# Mutational analysis of a nanobody designed against ribosomal protein uS8

The target is small ribosomal subunit protein uS8: MNSTGIMVRMNVLADALKSINNAEKRGKRQVLIRPCSKVIVRFLTVMMKHGYIGEFEIIDDHRAGKIVVNLTGRLNKCGVISPRFDLQLKDLEKWQNNLLPSRQFGFIVLTTSAGIMDHEEARRKHTGGKILGFFF

Starting nanobody, numbered sequentially along the chain: QVQLQESGGGLVQPGGSLRLSCAASGSFRSINIMGWYRQAPGKQREQVATIGVGGSTEYADSVKGRFTISRDNAKNTVYLQMNSLKPEDTAVYYCNAQYMTRDGDYLESWGQGTQVTVSS

Backbone model:
Amino acid sequence: MNSTGIMVRMNVLADALKSINNAEKRGKRQVLIRPCSKVIVRFLTVMMKHGYIGEFEIIDDHRAGKIVVNLTGRLNKCGVISPRFDLQLKDLEKWQNNLLPSRQFGFIVLTTSAGIMDHEEARRKHTGGKILGFFF
Amino acid sequence: QVQLQESGGGLVQPGGSLRLSCAASGSFRSINIMGWYRQAPGKQREQVATIGVGGSTEYADSVKGRFTISRDNAKNTVYLQMNSLKPEDTAVYYCNAQYMTRDGDYLESWGQGTQVTVSS
Repeated sequence: MNSTGIMVRMNVLADALKSINNAEKRGKRQVLIRPCSKVIVRFLTVMMKHGYIGEFEIIDDHRAGKIVVNLTGRLNKCGVISPRFDLQLKDLEKWQNNLLPSRQFGFIVLTTSAGIMDHEEARRKHTGGKILGFFF
Repeated sequence: QVQLQESGGGLVQPGGSLRLSCAASGSFRSINIMGWYRQAPGKQREQVATIGVGGSTEYADSVKGRFTISRDNAKNTVYLQMNSLKPEDTAVYYCNAQYMTRDGDYLESWGQGTQVTVSS
């Protein structure tokens, strides 16, 4: 319960990214994520593609699943944007300026009709979507 | 850290209007999202309206067409114009901000809430 006495809604992606942030800050080489979800896996895949995390392994525990993520020390921050605002390509630069440390570092992650992807892929495919989060 | 100061709540008759304000102050690199949430007795807190970078807005279905969120970036202030108020809108309304610190942390702040009561 926060300082205002209000219960915060659970967001499994936000919790997962917070755990990763905390583990990176503490210099850990791995972090365990519970539960596993398709959105979490796809977000992690984008981060791994760009080398911000290492490989991860999905573990079937006959419940909601777990993910073991190898950490490289290259990730400074990741986070979720809630709610998922519609993001047209014309507005992308504004979001980059507000969320990312510079034009050349970091990624915005979108959910689109073609799947979860980073903003560079979205630009190449000429597709907008809803903003999901960021990492840098 | 960002601090939020709400104002504008009160008692109003059905069909009436109120305007809520919330001013943000403190240290930050950017305030990316501001918004309003509400909680009625015995219910979970719900999103009412949010406004993001570039003026993008999201509204709960129950308030579309009646409520309008706006933001004055120069004053770091968000407003909620509430028209055609119904008894179902009775709740404590909370201001929320999501912001980037100068150290690169992405944090959330909440106001203390302002009561809106709609009754005849």

All structures and outcomes are computed rather than measured, with each effect drawn from a comparison of predicted interfaces.

## 1. G52F

G52F, in CDR2, is predicted to diminish binding greatly, so the starting design remains the reference. The glycine only grazes target F85 and W95, and the mutant cannot be placed reliably on the target. A plausible reading is that these aromatic residues leave too little room for another ring.

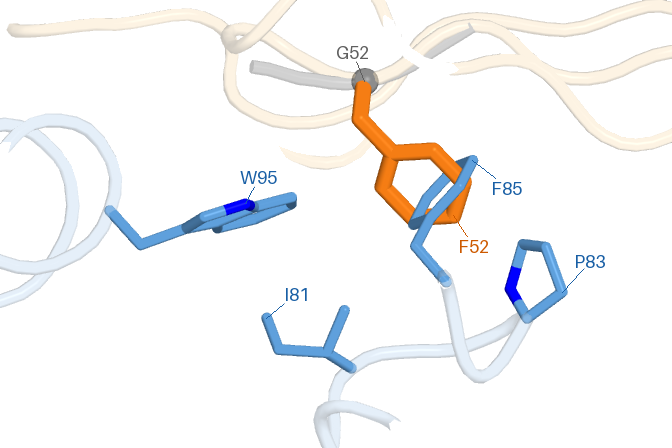
G52F laid onto the earlier design's pose, with the old side chain in gray, the new one in orange and target I81, P83, F85 and W95 in blue. In every panel, a dashed line is a polar contact in that particular model; a bond that most other predictions lack is treated as absent in the text.

## 2. Q98N and G104R

The CDR3 mutations Q98N and G104R together come out ahead in the prediction, and this mutant becomes the reference. The shorter amide at binder position 98 keeps its hydrogen bond to the backbone of target S82. Where G104 only skimmed target K77 and F136, arginine rests against target P101 and F136.

The pose also shifts. Binder N32 and I33 now meet target W95, and N32 hydrogen-bonds to target N98, while binder V53 and E58 lose their packing on target N98 and P83, respectively. The added packing may explain the gain, but neither mutation can be credited alone.

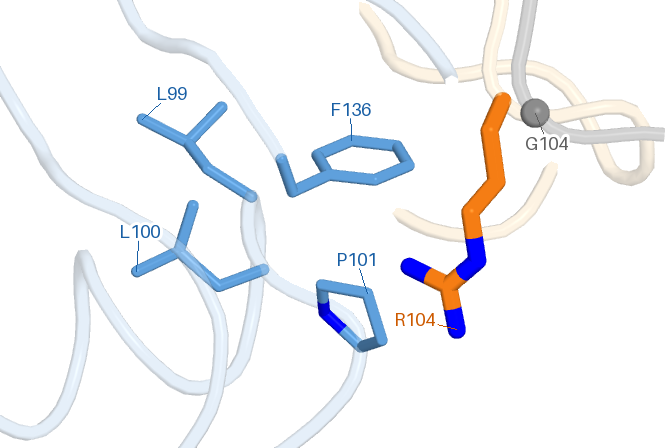
G104R with target L99, L100, P101 and F136.

## 3. T50V

T50V, in CDR2, is predicted to boost binding and is carried forward. Both side chains lie against target F85. Valine has nearly the shape of threonine but replaces its hydroxyl with a methyl group, which probably suits the nonpolar ring better.

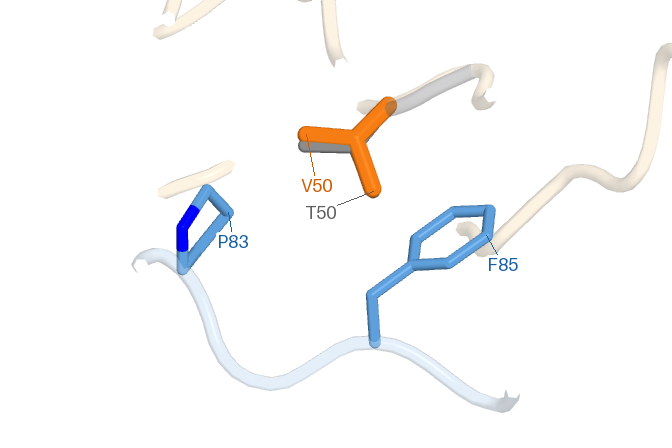
T50V beside target P83 and F85.

## 4. N98H

The binder mutation N98H is predicted to be harmful and is not kept. Histidine preserves the hydrogen bond to the backbone of target S82 and adds packing against target S82 and P83. These contacts do not explain the decline, although a ring may fit less comfortably here than a small amide.

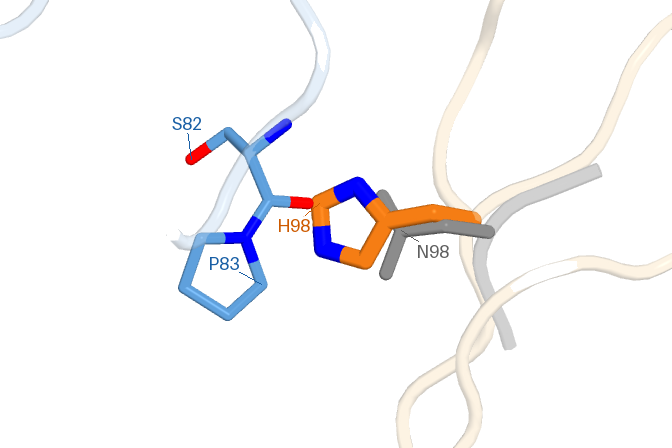
Binder N98H beside target S82 and P83.

## 5. N98Y, M100V, R104I and Y106F

Combining N98Y, M100V, R104I and Y106F in CDR3 gives a mutant that comes out far behind in the prediction. In the reference, which stays in place, binder N98 bonds to the backbone of target S82, while M100, R104 and Y106 together cover target I81, L99, P101, F134 and F136. The mutant has no dependable pose, so the loss cannot be traced to a particular contact or mutation.

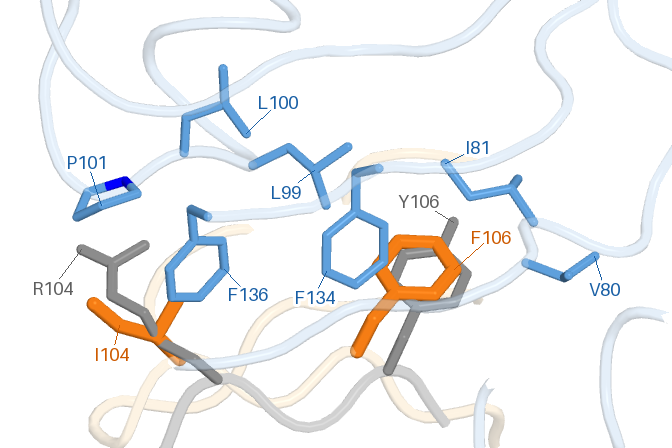
Y106F and R104I with target I81, L99, P101, F134 and F136.

## 6. D103N

D103N, in CDR3, is predicted to be harmless but brings no gain, and the reference is unchanged. The aspartate only brushes target K77, and asparagine makes no lasting contact with the target. The negative charge therefore seems to contribute little.

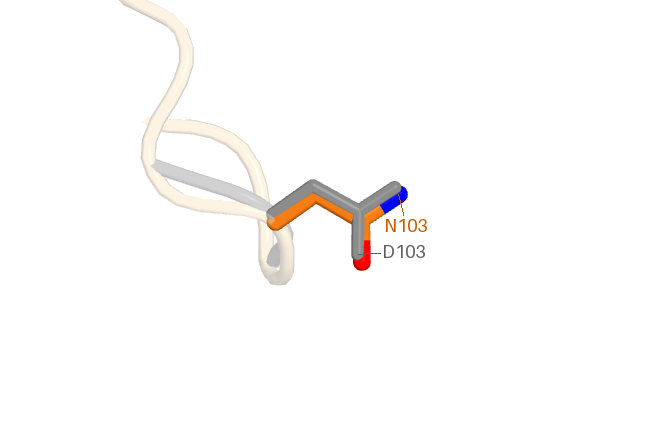
D103N, with no target residue close enough to be drawn.

## 7. G52E

G52E is predicted to be very harmful, and glycine is retained. Glutamate turns a glancing contact with target F85 into packing against F85 and W95, with a hydrogen bond to the latter. However, its carboxylate sits near that of target D91, and binder S56 loses its hydrogen bond to D91. Repulsion may contribute, but since uncharged phenylalanine also fares badly, limited space is the simpler shared explanation.

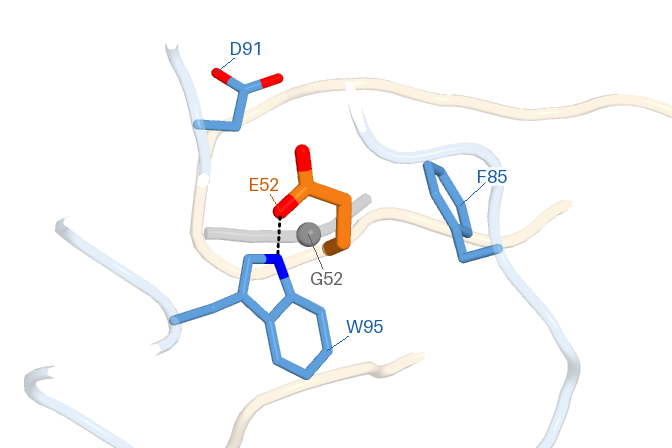
G52E with target F85, D91 and W95.

## 8. Y106F

On its own, the CDR3 mutation Y106F is predicted to diminish binding sharply and is discarded. Tyrosine lies against target I81, L99 and F134, whereas phenylalanine keeps I81 and F134 and trades L99 for V80. Only a hydroxyl is removed, which suggests that this group matters. It forms no hydrogen bond to the target in the reference, however, so the contacts leave the size of the effect unexplained.

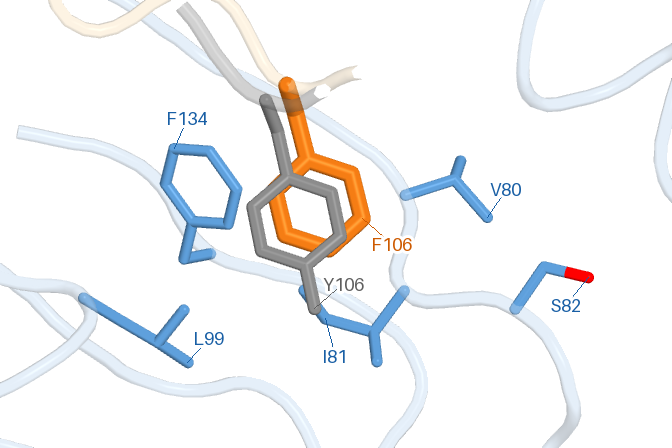
Y106F with target V80, I81, S82, L99 and F134.

## 9. R104N

R104N comes out level with the reference in the prediction, and arginine stays. Asparagine keeps the packing on target F136 but gives up target P101, while binder R29 gains a hydrogen bond to the backbone of target L99. Neither length nor positive charge appears essential at binder position 104.

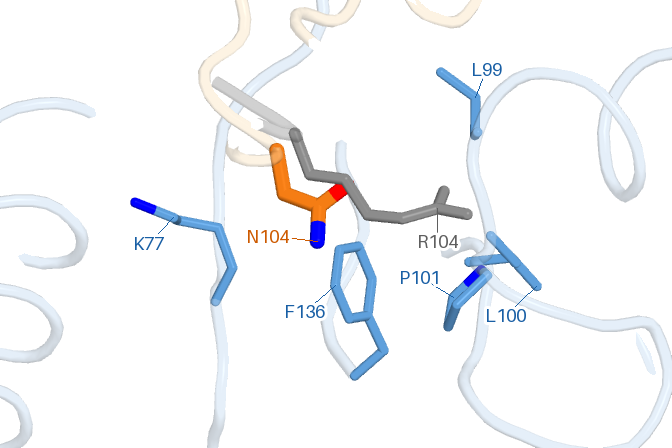
R104N with target K77, L99, L100, P101 and F136.

## 10. I33M, V53I, N98D and Y106F

I33M, V53I, N98D and Y106F, spread over the three CDRs, are together predicted to be very harmful, and none is kept. In the reference, binder I33 touches target P83, F85 and W95, and V53 touches target K94 and W95. Binder N98 bonds to the backbone of target S82, and Y106 meets target I81, L99 and F134. No trustworthy pose emerges for the mutant. Y106F is damaging alone and could account for the result, leaving the effects of the other mutations unknown.

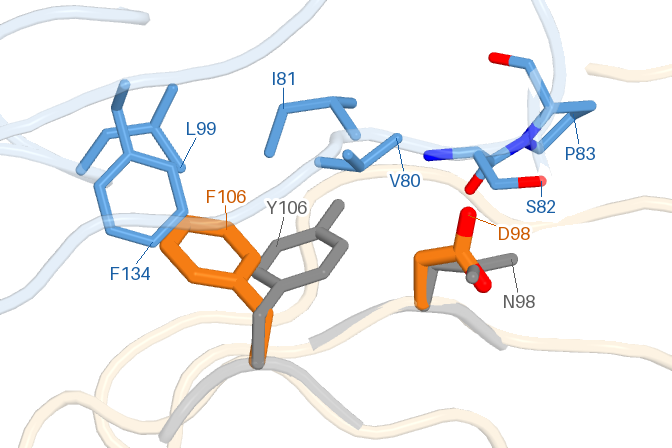
Binder Y106F and N98D laid onto the earlier design's pose, with target V80, I81, S82, P83, L99 and F134.

## 11. S56W

With S56W in CDR2, the mutant falls far behind in the prediction and is set aside. Serine sits against target F85 and hydrogen-bonds to target D91, whereas the placement of the mutant is uncertain. The large indole probably cannot fit where the small hydroxyl makes this bond.

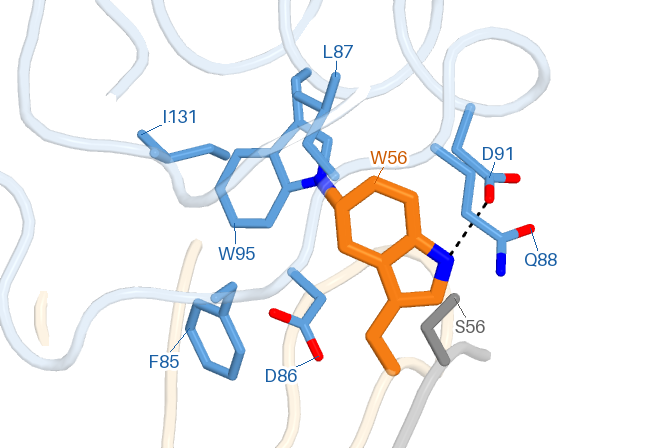
S56W with target F85, D86, Q88, D91 and W95.

## 12. D103S

D103S is predicted to leave binding about the same and is not adopted. Serine, like aspartate, makes only marginal contact with target K77. Together with D103N, this suggests that the position accepts small polar residues with or without a charge.

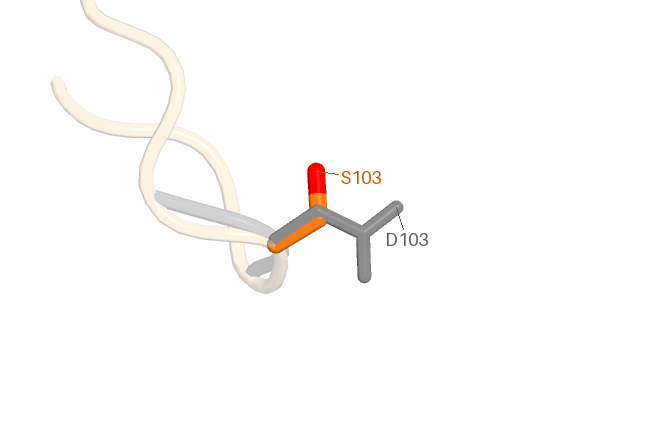
D103S, with no target residue near enough to be shown.

## 13. R29M and G54E

R29M in CDR1 and G54E in CDR2 are jointly predicted to diminish binding greatly, so the reference stands. Binder position 29 stays peripheral, with arginine grazing target N97, N98 and L100 and methionine only N98. G54 lightly touches target K90, D91 and K94, whereas glutamate presses against D91, K94 and W95 and hydrogen-bonds to W95.

Elsewhere, binder N32 loses its bond to target N98, V53 trades target K94 for N98, and V50 gains target P83. As with G52E, a carboxylate near target D91 is a plausible cause, although G54E is not tested alone.

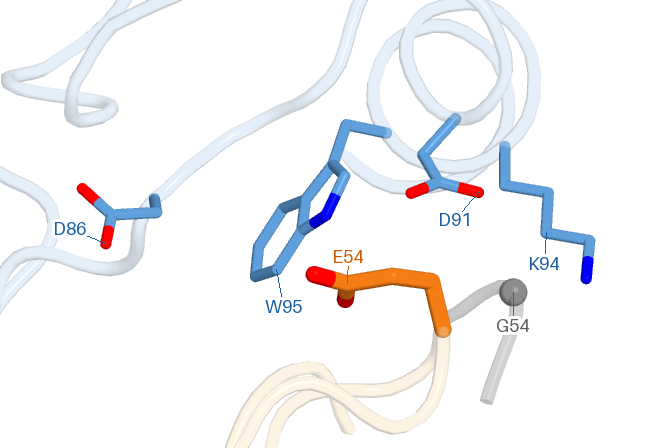
G54E with target D86, D91, K94 and W95.

## 14. Y106R

Y106R comes out behind in the prediction and is not retained. Arginine still meets target L99 and F134 and adds hydrogen bonds to the backbone of target N98 and L99, but it leaves target I81.

The pose shifts as well. Binder N32 gains a backbone bond to target N98, and V50 and V53 pick up packing. However, binder N32, I33 and S56 lose their respective interactions with target W95, P83 and D91. The new bonds apparently do not repay these losses.

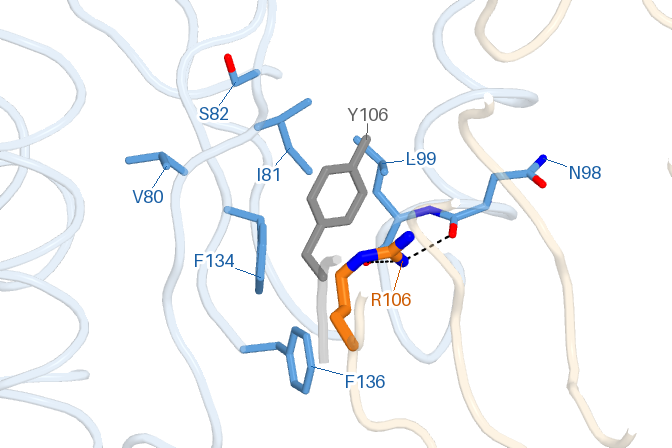
Y106R with target I81, S82, N98, L99 and F134.

## 15. Y106T

Y106T is predicted to be helpful, and the mutant becomes the reference. Threonine gives up the packing of tyrosine on target I81 and L99, keeps target F134, and hydrogen-bonds to the backbone of target V80. Given the results for phenylalanine and arginine, a hydroxyl near this target strand may matter more than side-chain bulk.

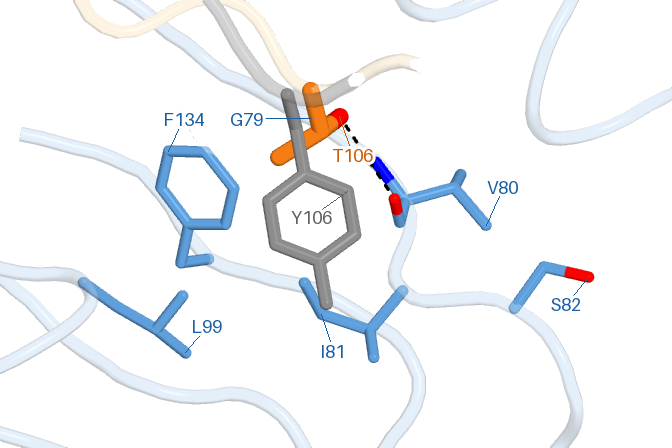
Y106T with target G79, V80, I81, S82, L99 and F134.

## 16. N32L, R104V, T106Y and L107V

N32L in CDR1, combined with R104V, T106Y and L107V in CDR3, is predicted to boost binding, and all are kept. Binder N32 touched target W95 and hydrogen-bonded to target N98, whereas leucine lies across target W95, N98 and L99, a largely nonpolar surface. V104 retains target F136 but not P101. The restored Y106 meets target I81 and F134 and bonds to the backbone of target S82, replacing the bond from threonine to V80. Binder position 107 has no stable target contact before or after.

Binder R29 gains a bond to the backbone of target L100, and V53 regains target N98. Meanwhile, binder N98 releases target S82, and the backbone of binder D103 loses a bond to target K77. Broader hydrophobic packing by L32 may contribute to the gain, but no mutant isolates it.

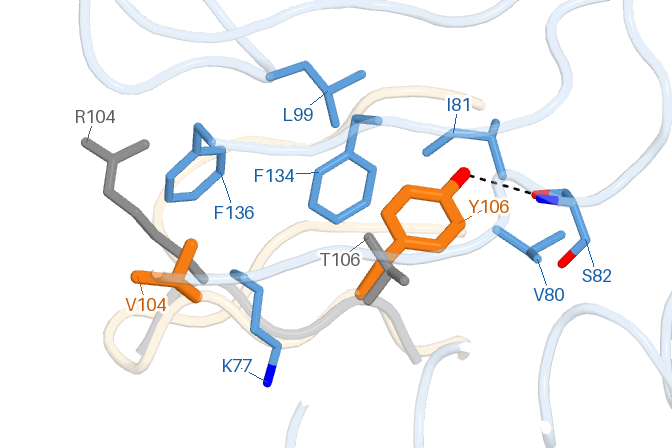
T106Y and R104V with target K77, V80, I81, S82, L99, F134 and F136.

## Final design and interface preferences

Mutant 16 is the best design overall and comes out far ahead of the start in the prediction, with a confidently modelled interface. Its net mutations are N32L, T50V, Q98N, G104V and L107V.

Final sequence: QVQLQESGGGLVQPGGSLRLSCAASGSFRSILIMGWYRQAPGKQREQVAVIGVGGSTEYADSVKGRFTISRDNAKNTVYLQMNSLKPEDTAVYYCNANYMTRDVDYVESWGQGTQVTVSS

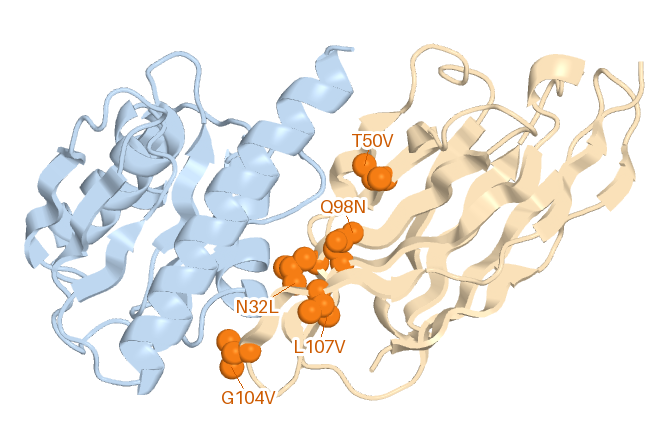
The whole final complex, with the target in pale blue, the binder in pale orange and the side chains that differ from the start as orange spheres.

The predictions favor aliphatic side chains at binder positions 32, 33, 50 and 53, covering the surface around target F85 and W95. Nearby, they favor glycine at binder position 52, probably glycine at 54, and a small hydrogen-bond donor at 56 facing target D91. Binder R29 and S30 add bonds to the backbone of target L100 and N98.

In CDR3, M100 and Y106 cover the hydrophobic patch formed by target I81, L99 and F134, and D105 forms a salt bridge with target K77, although M100 and D105 are never varied alone. Binder position 106 does best with a hydroxyl able to reach the target backbone between V80 and S82, and position 98 prefers asparagine to histidine. Binder positions 103 and 104 are more tolerant, with quite different side chains at 104 reaching target F136.

The predictions argue against bulky residues at binder positions 52 and 56, acidic side chains close to target D91, and phenylalanine or arginine at binder position 106, even when such mutations add contacts.